# Shaping a minibinder against SecA

The target is a sequence from Bacillales preprotein translocase subunit SecA, possibly a single domain of it. The site consists of beta strands and adjoining loops, offering exposed backbone, hydrophobic patches and several charged side chains.

Target sequence: MFAVHFYENKSIVLTQALRNIPSVDEDLKIKGRKGKVTRVEQIEENIFHVHVEFEKIVEKNLASAKDLSKKRRR

Starting binder, 81 residues: SEEEEFFNSFEGSPKTQGIMYNFPGYKPKNSKRVIRKLKKKLKKQGVTAEELKEALKLFKKSVPDMPKNIINIYEEVIKSL

Backbone model:
């Protein structure tokens, strides 16, 4: 029996009690978000931290238009 | 719904099915319904009351901020397993 803290960066997104620990590169979905295990750390005999990289929900670029000010148009 | 998000909070391989979850911020409006669904799910997984008690003890040790409503839900499930 293991306690597993799933992390996104520095924040816990889910904690589970599991019989088995996820492996690195395993695909999973947490709270509807698809992710992949990037790192598994054993903290104690029965406590693990599992780091997950989630699929990016787009958009960081939506204002990257240094062309935005290109005159607004034609 | 919030209940659906709780029960579908994790999808992974069959070997990594959780027997207890701490879902930060989850506050079910009808805990009796959640307790009934958890009991049914855990019975399907072959989880015993003893196994669930052990899991809760481990959670309290590793999750000091575990919400009391979640603790109460699992305590009620333990009583009925």
């Amino acid at each position: 029996m293991f306690a597993v803290h799933f992390y996104e960066n520095k924040s816990i997104v889910l904690t589970q009690a599991l019989r088995n620990i996820p492996s690195v590169d395993e695909d999973l979905k947490i709270k509807g978000r698809k992710g992949k295990v990037t790192r598994v750390e054993q903290i104690e005999e029965n406590i693990f931290h599992v780091h997950v990289e989630f699929e990016k929900i787009v958009e960081k670029n939506l204002a990257s238009a240094k062309d935005l000010s290109k005159k607004r148009r034609r | 719904s919030e209940e659906e998000e709780f029960f579908n909070s994790f999808e992974g391989s069959p070997k990594t099915q959780g027997i207890m979850y701490n879902f930060p911020g989850y506050k079910p409006k009808n805990s009796k319904r959640v307790i009934r669904k958890l009991k049914k799910k855990l019975k399907k997984q072959g989880v015993t009351a003893e196994e669930l008690k052990e899991a809760l003890k481990l959670f309290k040790k590793s999750v000091p901020d575990m919400p009391k409503n979640i603790i109460n839900i699992y305590e009620e499930v333990i009583k009925s397993l």

All structures and binding effects here are computed, so however plausible they seem, they are predictions and not measurements. Each variant is made from the template, meaning the best design so far, and is compared with it.

## The paired strand and its surroundings

Q: Binder Asn22 forms a backbone hydrogen bond with target Thr15. What does Asn22 to Val do?

A: The mutation is predicted to be tolerated, and the template stays. Valine makes the same bond, which needs no particular side chain.

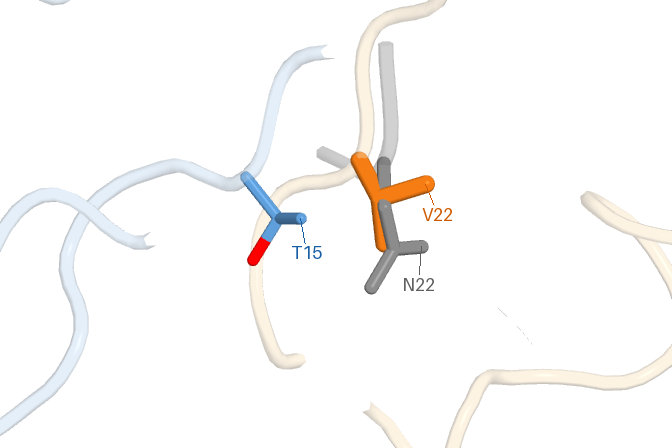
Asn22 to Val beside target Thr15, with the old side chain gray, the new one orange and target residues blue. Only one of the repeated predictions is pictured each time, with dashes for its possible hydrogen bonds; a bond that most other predictions lack is treated as absent in the text.

Q: Binder Ser9, in a loop, bonds backbone to backbone with target Lys31. How does Ser9 to Ala fare?

A: It matches the template in silico and is not adopted. The bond persists, suggesting that the serine hydroxyl is dispensable.

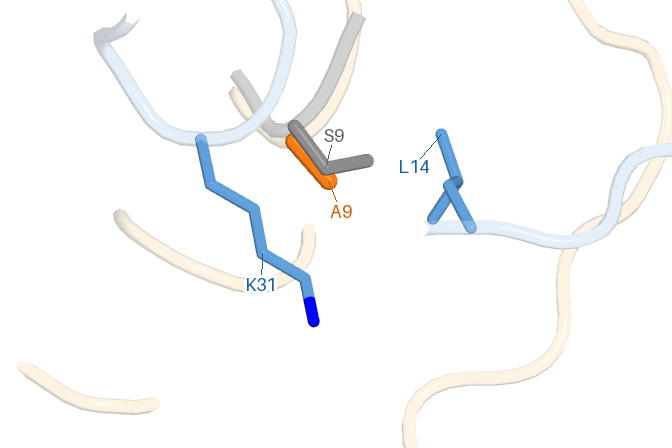
Ser9 to Ala beside target Leu14 and Lys31.

Q: Tyr21 in the binder's strand rests on target Gln16, and Ser62 in its third helix touches target Ile47. What about Tyr21 to Gln with Ser62 to Ala?

A: The pair outperforms in silico and becomes the template. Gln21 hydrogen-bonds to target Gln16, the Ala62 backbone bonds to target His5, and binder Phe23 reaches target Leu14. Pairing two amides may help, as may alanine's preference for helices, but their effects cannot be separated.

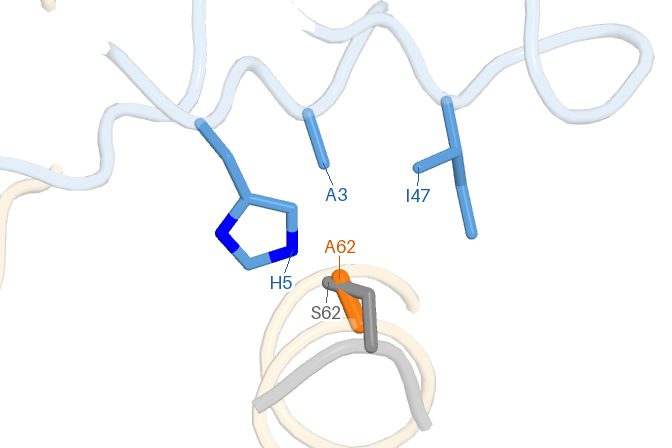
Ser62 to Ala beside target Ala3, His5 and Ile47.

Q: What follows from Ser9 to Asp, which puts a charge on the backbone partner of target Lys31?

A: Predicted binding is about the same, so serine stays. The backbone bond holds, and binder Pro24 gains contact with target Ile12 and Val13. A short acidic side chain apparently fits.

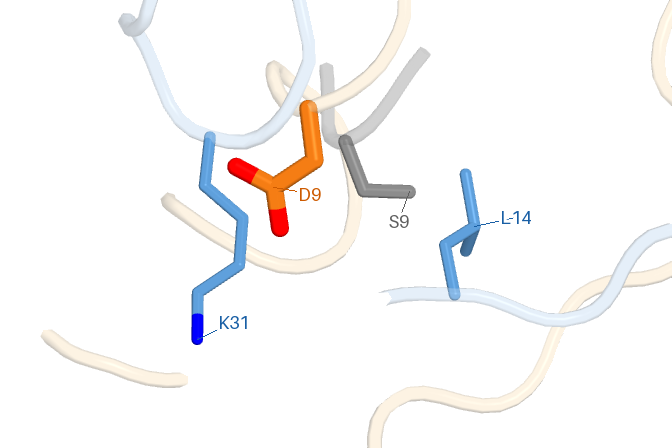
Ser9 to Asp beside target Leu14 and Lys31.

## The loops and their target partners

Q: Binder Ser9 bonds to target Lys31, Gly18 grazes target Gln16 to Leu18, and Lys61 forms a salt bridge with target Glu44 while touching Ile47. What about Ser9 to Tyr, Gly18 to Gln and Lys61 to Asn?

A: Together they are predicted to be severely damaging. No reliable bound arrangement emerges, so crowded loops and the missing charge are only possible causes.

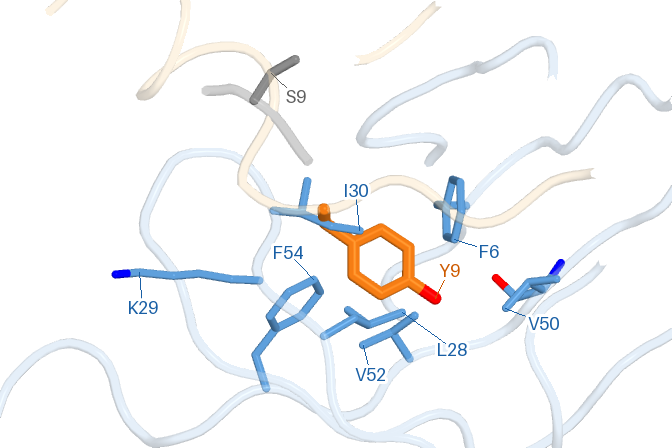
Ser9 to Tyr, laid onto the earlier design's pose, near target Phe6, Leu28 and Ile30.

Q: Binder Gln17 skims target Ala17 to Arg19, and Phe23 lies against target Leu14 and Lys31. How do Gln17 to Arg and Phe23 to Leu fare?

A: They are predicted to be tolerated, without displacing the template. Arg17 only brushes target Leu18, while Leu23 keeps both partners, so an aromatic ring seems unnecessary there.

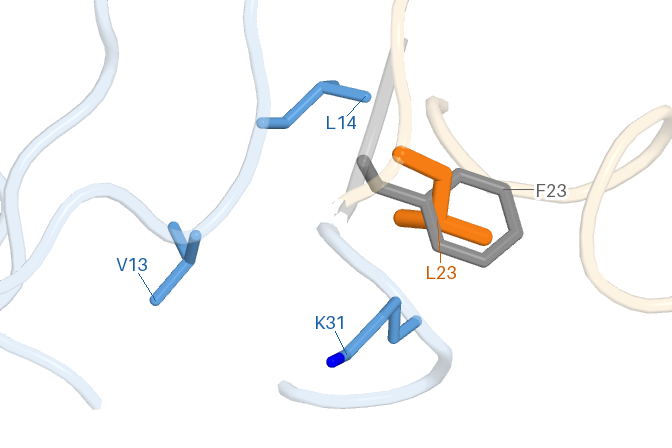
Phe23 to Leu beside target Val13, Leu14 and Lys31.

Q: Binder Lys15 and Asn22 bond through their backbones to target Asn20 and Thr15, respectively, and Pro24 lightly meets target Ile12 and Val13. What about Lys15 to Arg, Asn22 to Tyr and Pro24 to Arg?

A: This variant underperforms heavily in silico and cannot be placed reliably on the target. Added bulk or the loss of proline's rigidity might disturb the loops.

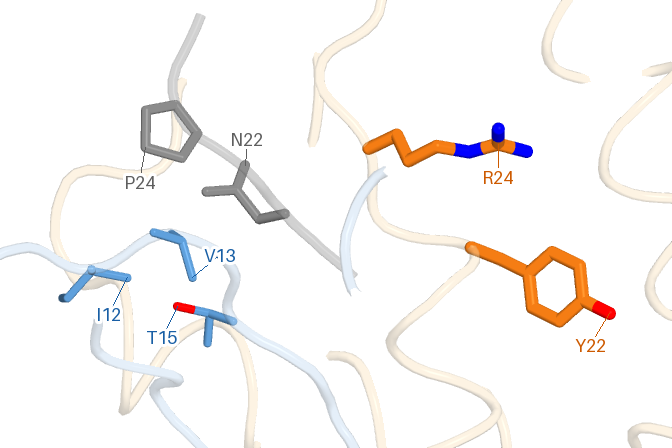
Pro24 to Arg and Asn22 to Tyr, laid onto the earlier design's pose, near target Ile12, Val13 and Thr15.

Q: Binder Thr16 sits against target Asn20 and Pro22. What does Thr16 to Arg do?

A: The computed effect is neutral, and threonine stays. Arginine keeps the Pro22 contact, bonds to the backbone of target Ile21 and forms a salt bridge with target Glu26. Binder Ser13 loses its own bond to Glu26, which may cancel the gain.

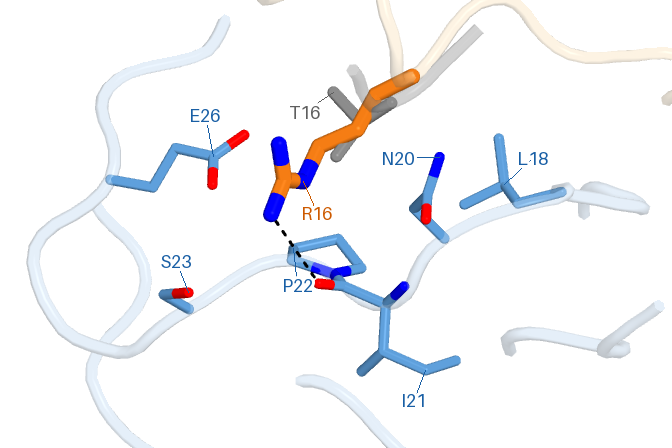
Thr16 to Arg beside target Asn20, Ile21, Pro22 and Glu26.

## The face of the third helix

Q: Binder Gly18 lies loosely by target Gln16 to Leu18, while helix residue Ala55 touches target Met1 and Phe59 covers target Thr15 to Ala17. What about Gly18 to Arg, Ala55 to Lys and Phe59 to Leu?

A: The combination is predicted to be highly damaging, leaving no dependable model of the complex. Long charged side chains may not fit where small ones sit, though no single mutation can be blamed.

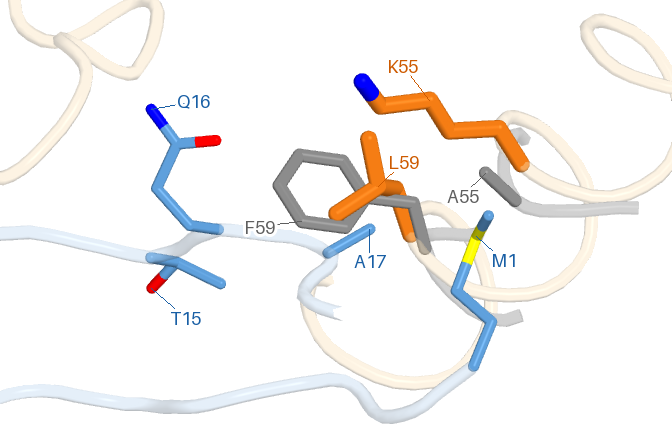
Phe59 to Leu and Ala55 to Lys beside target Met1, Thr15, Gln16 and Ala17.

Q: Binder Leu58 contacts target Met1, Phe2, Ala3 and Asn46, next to Phe59 on target Thr15 to Ala17. How do Leu58 to Gln and Phe59 to Asp fare?

A: They underperform by a wide margin in silico, and the binder's position becomes uncertain. Polar groups on this hydrophobic face would probably have to shed water without finding good partners.

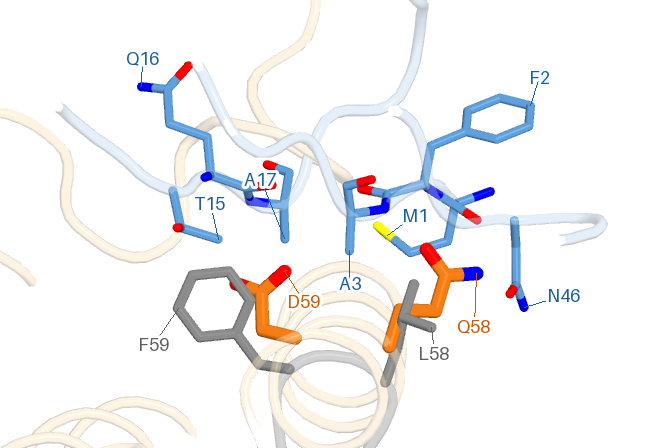
Leu58 to Gln and Phe59 to Asp, laid onto the earlier design's pose, near target Met1, Ala3, Thr15 and Ala17.

Q: Binder Ser13 bonds to target Glu26, Asn22 bonds to target Thr15, and Phe59 spans target Thr15 to Ala17. What about Ser13 to Thr, Asn22 to Asp and Phe59 to Tyr?

A: The set is predicted to be tolerated but is not kept. Thr13 retains the Glu26 bond, Asp22 touches target Leu14 and bonds to the Thr15 backbone, and Tyr59 covers Thr15 and Gln16. Other gains and losses may balance: binder Met20, for example, shifts its backbone bond from target Ala17 to Gln16.

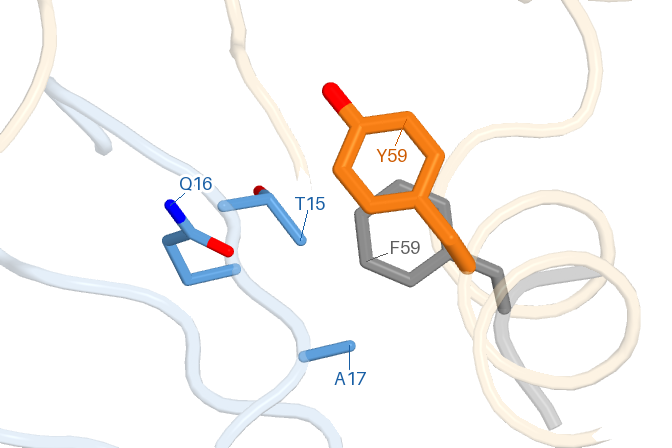
Phe59 to Tyr beside target Thr15, Gln16 and Ala17.

Q: What does Leu58 to Ile do where the helix meets target Met1, Phe2, Ala3 and Asn46?

A: It is predicted to be advantageous and enters the template. Ile58 keeps Met1 and Asn46, while binder Lys61 gains a hydrogen bond to target Asn46, and the binder's Gly46 backbone gains one to target Arg19. Isoleucine itself touches less, so its shape may help by letting the binder settle differently.

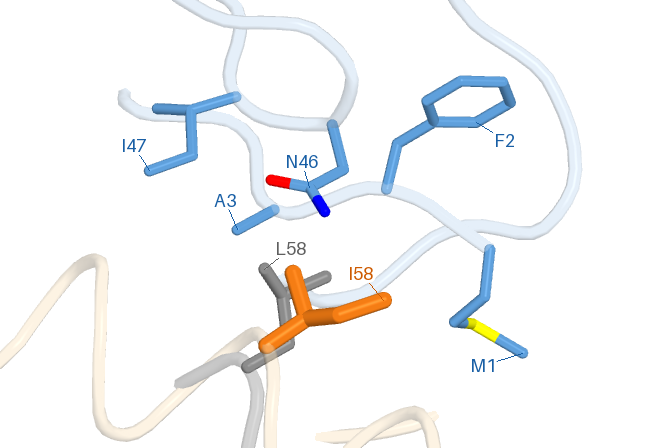
Leu58 to Ile beside target Met1, Phe2, Ala3 and Asn46.

Q: Binder Glu5, in the first helix, has no lasting target contact, Ser9 meets target Leu14 and Lys31, and Phe59 covers target Thr15 to Ala17. What about Glu5 to Ala, Ser9 to Ala and Phe59 to Met?

A: This variant outperforms in silico, and all three mutations are carried forward. Ala9 keeps the Lys31 backbone bond, Met59 covers the same stretch, and binder Glu54 reaches target Met1. Flexible methionine may fit more closely, or Ala5 may steady its helix, but the contacts do not settle which.

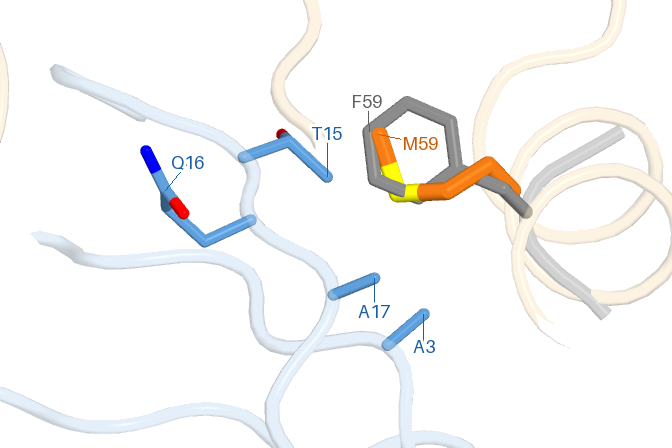
Phe59 to Met beside target Ala3, Thr15, Gln16 and Ala17.

## The loops flanking the binder's strand

Q: Binder Gly18 has only faint contact with target Gln16 to Leu18, as Phe23 now has with target Lys31. How do Gly18 to Pro and Phe23 to Ile fare?

A: The pair underperforms in silico. Pro18 gains target Gln16 and Ile23 gains target Leu14, but binder Phe10 loses target Leu18 and Thr16 loses target Asn20. Stiffer residues may pull the loops out of position.

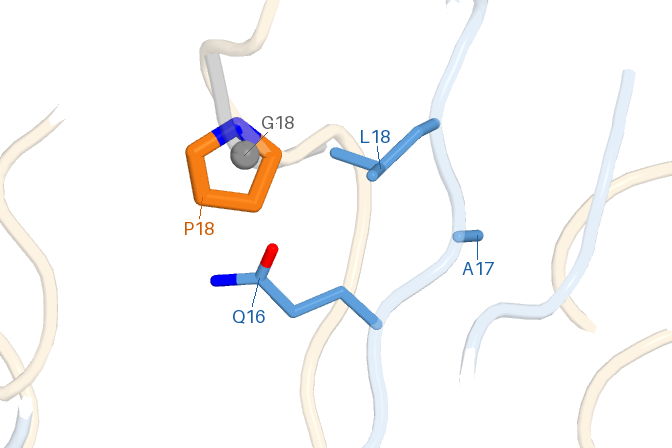
Gly18 to Pro beside target Gln16, Ala17 and Leu18.

Q: Binder Thr16 touches target Asn20 and Pro22 and bonds to Glu26. Ile19 touches target Met1 and Arg19 and pairs with Ala17, while Val47 just reaches target Arg19. What about Thr16 to Ile, Ile19 to Leu and Val47 to Gln?

A: The predicted damage is large. Ile16 rests on target Leu18 and Pro22 but cannot bond to Glu26, and Leu19 keeps the old contacts. Gln47 bonds to target Arg19 as the backbones of binder Gln45 and Gly46 release it. These lost polar contacts may explain the decline.

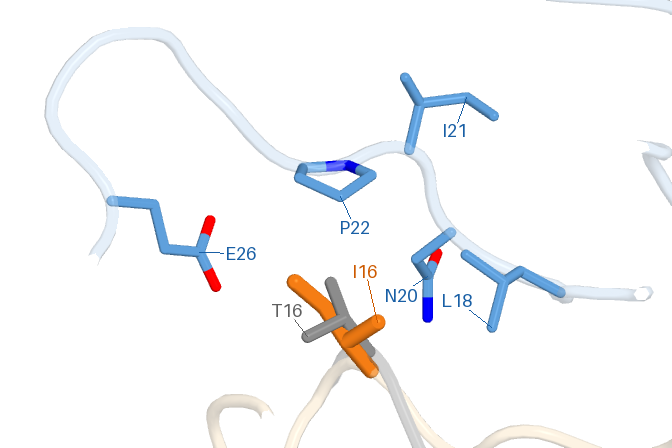
Thr16 to Ile beside target Leu18, Asn20, Pro22 and Glu26.

Q: What if Gly18 to Pro, alongside target Gln16 to Leu18, accompanies Asn22 to Val at the backbone bond to target Thr15?

A: This is predicted to be damaging. Pro18 meets Gln16 and Val22 keeps its bond, but binder Phe10 and Thr16 again lose target Leu18 and Asn20. Since Val22 alone is neutral on an earlier template, proline's restricted backbone is the likelier cause.

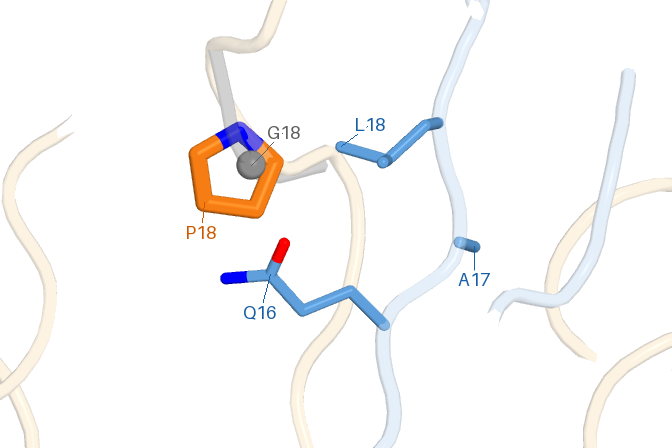
Gly18 to Pro near target Gln16, Ala17 and Leu18.

Q: Binder Ala9 holds the backbone bond to target Lys31. What does Ala9 to Trp do?

A: It underperforms sharply in silico. Tryptophan keeps the bond and leans on target Leu14 and Lys31, yet binder Phe10, Gln21 and Ile58 lose packing against target Leu18, Gln16 and Asn46, respectively. The large ring probably shifts the wider interface.

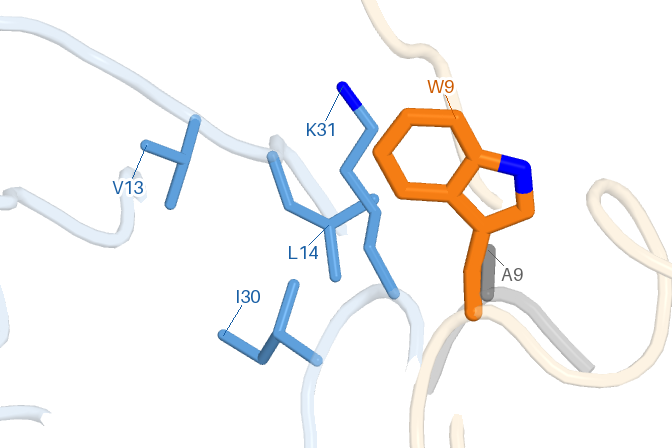
Ala9 to Trp beside target Val13, Leu14, Ile30 and Lys31.

Q: Binder Ser13 hydrogen-bonds to target Glu26, while Val77 in the fourth helix has no persistent target contact. What about Ser13 to Pro with Val77 to Ile?

A: The two are predicted to be damaging. Pro13 touches Glu26 without bonding, and binder Thr16 also loses its Glu26 bond. Leaving that carboxylate without these donors is a plausible cause, though Ile77 may contribute.

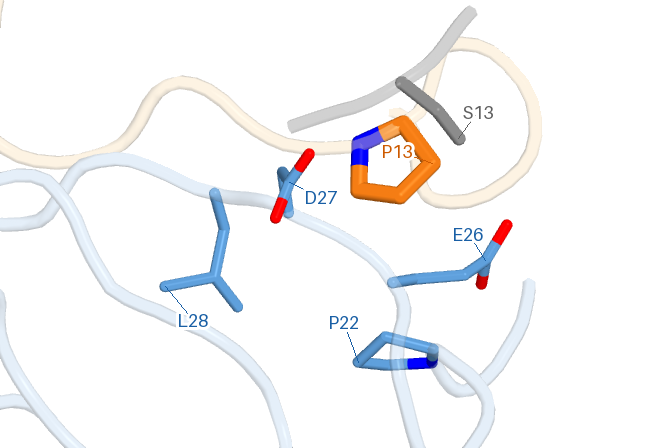
Ser13 to Pro beside target Pro22, Glu26, Asp27 and Leu28.

Q: Binder Asn22 bonds to target Thr15, and Phe23 grazes target Lys31. How do Asn22 to Val and Phe23 to Ile fare together?

A: They underperform in silico. Val22 keeps its bond and Ile23 only brushes target Leu14 and Lys31, while binder Phe10 loses target Leu18 and Gly46 loses target Arg19. Isoleucine's branching close to the backbone may suit this loop poorly, particularly beside valine.

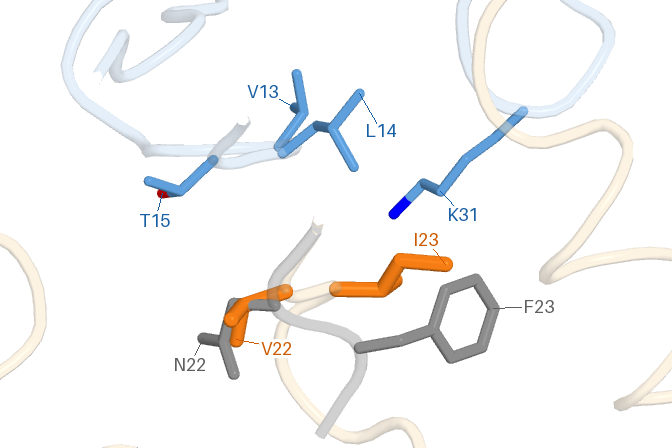
Asn22 to Val and Phe23 to Ile beside target Val13, Leu14, Thr15 and Lys31.

## The whole interface

The best design carries Glu5 to Ala, Ser9 to Ala, Tyr21 to Gln, Leu58 to Ile, Phe59 to Met and Ser62 to Ala. It far outperforms the starting binder in silico, with a confidently predicted interface.

Final sequence: SEEEAFFNAFEGSPKTQGIMQNFPGYKPKNSKRVIRKLKKKLKKQGVTAEELKEALKIMKKAVPDMPKNIINIYEEVIKSL

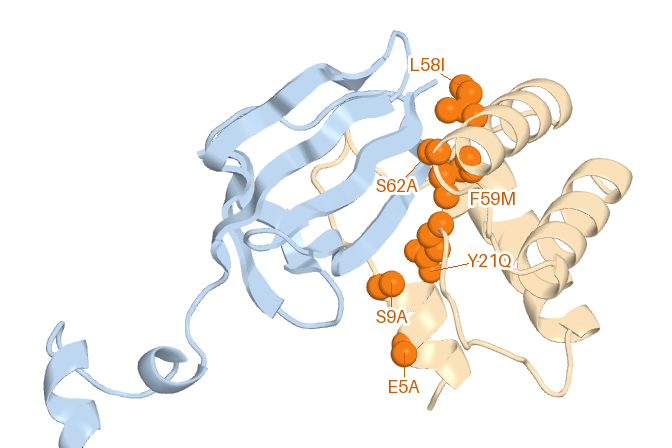
The final complex, with the target pale blue, the binder pale orange and side chains that differ from the start as orange spheres.

The predictions favor a binder that pairs its backbone with two target stretches: positions 9 and 11 with target Lys31 and Lys29, and positions 19, 20 and 22 with target Ala17 and Thr15. Hydrophobic side chains supply the packing, with Ile19 and Ile58 on target Met1 and Met59 over target Thr15 to Ala17. Binder Phe10, never mutated, sits among target Phe6, Leu14, Leu18, Leu28 and Ile30.

Around these, the favored design places hydrogen-bond donors at 13 and 16 for target Glu26, glutamine at 21 for target Gln16, lysine at 61 for target Glu44 and alanine at 62 by target His5. Binder Glu51 and the backbone at 45 and 46 hold target Arg19.

The predictions favor keeping position 9 small. With less certainty, because the mutations come in groups, they also favor keeping Gly18 and avoiding proline at 13, isoleucine at 23 and strongly polar or charged residues at 55, 58 and 59.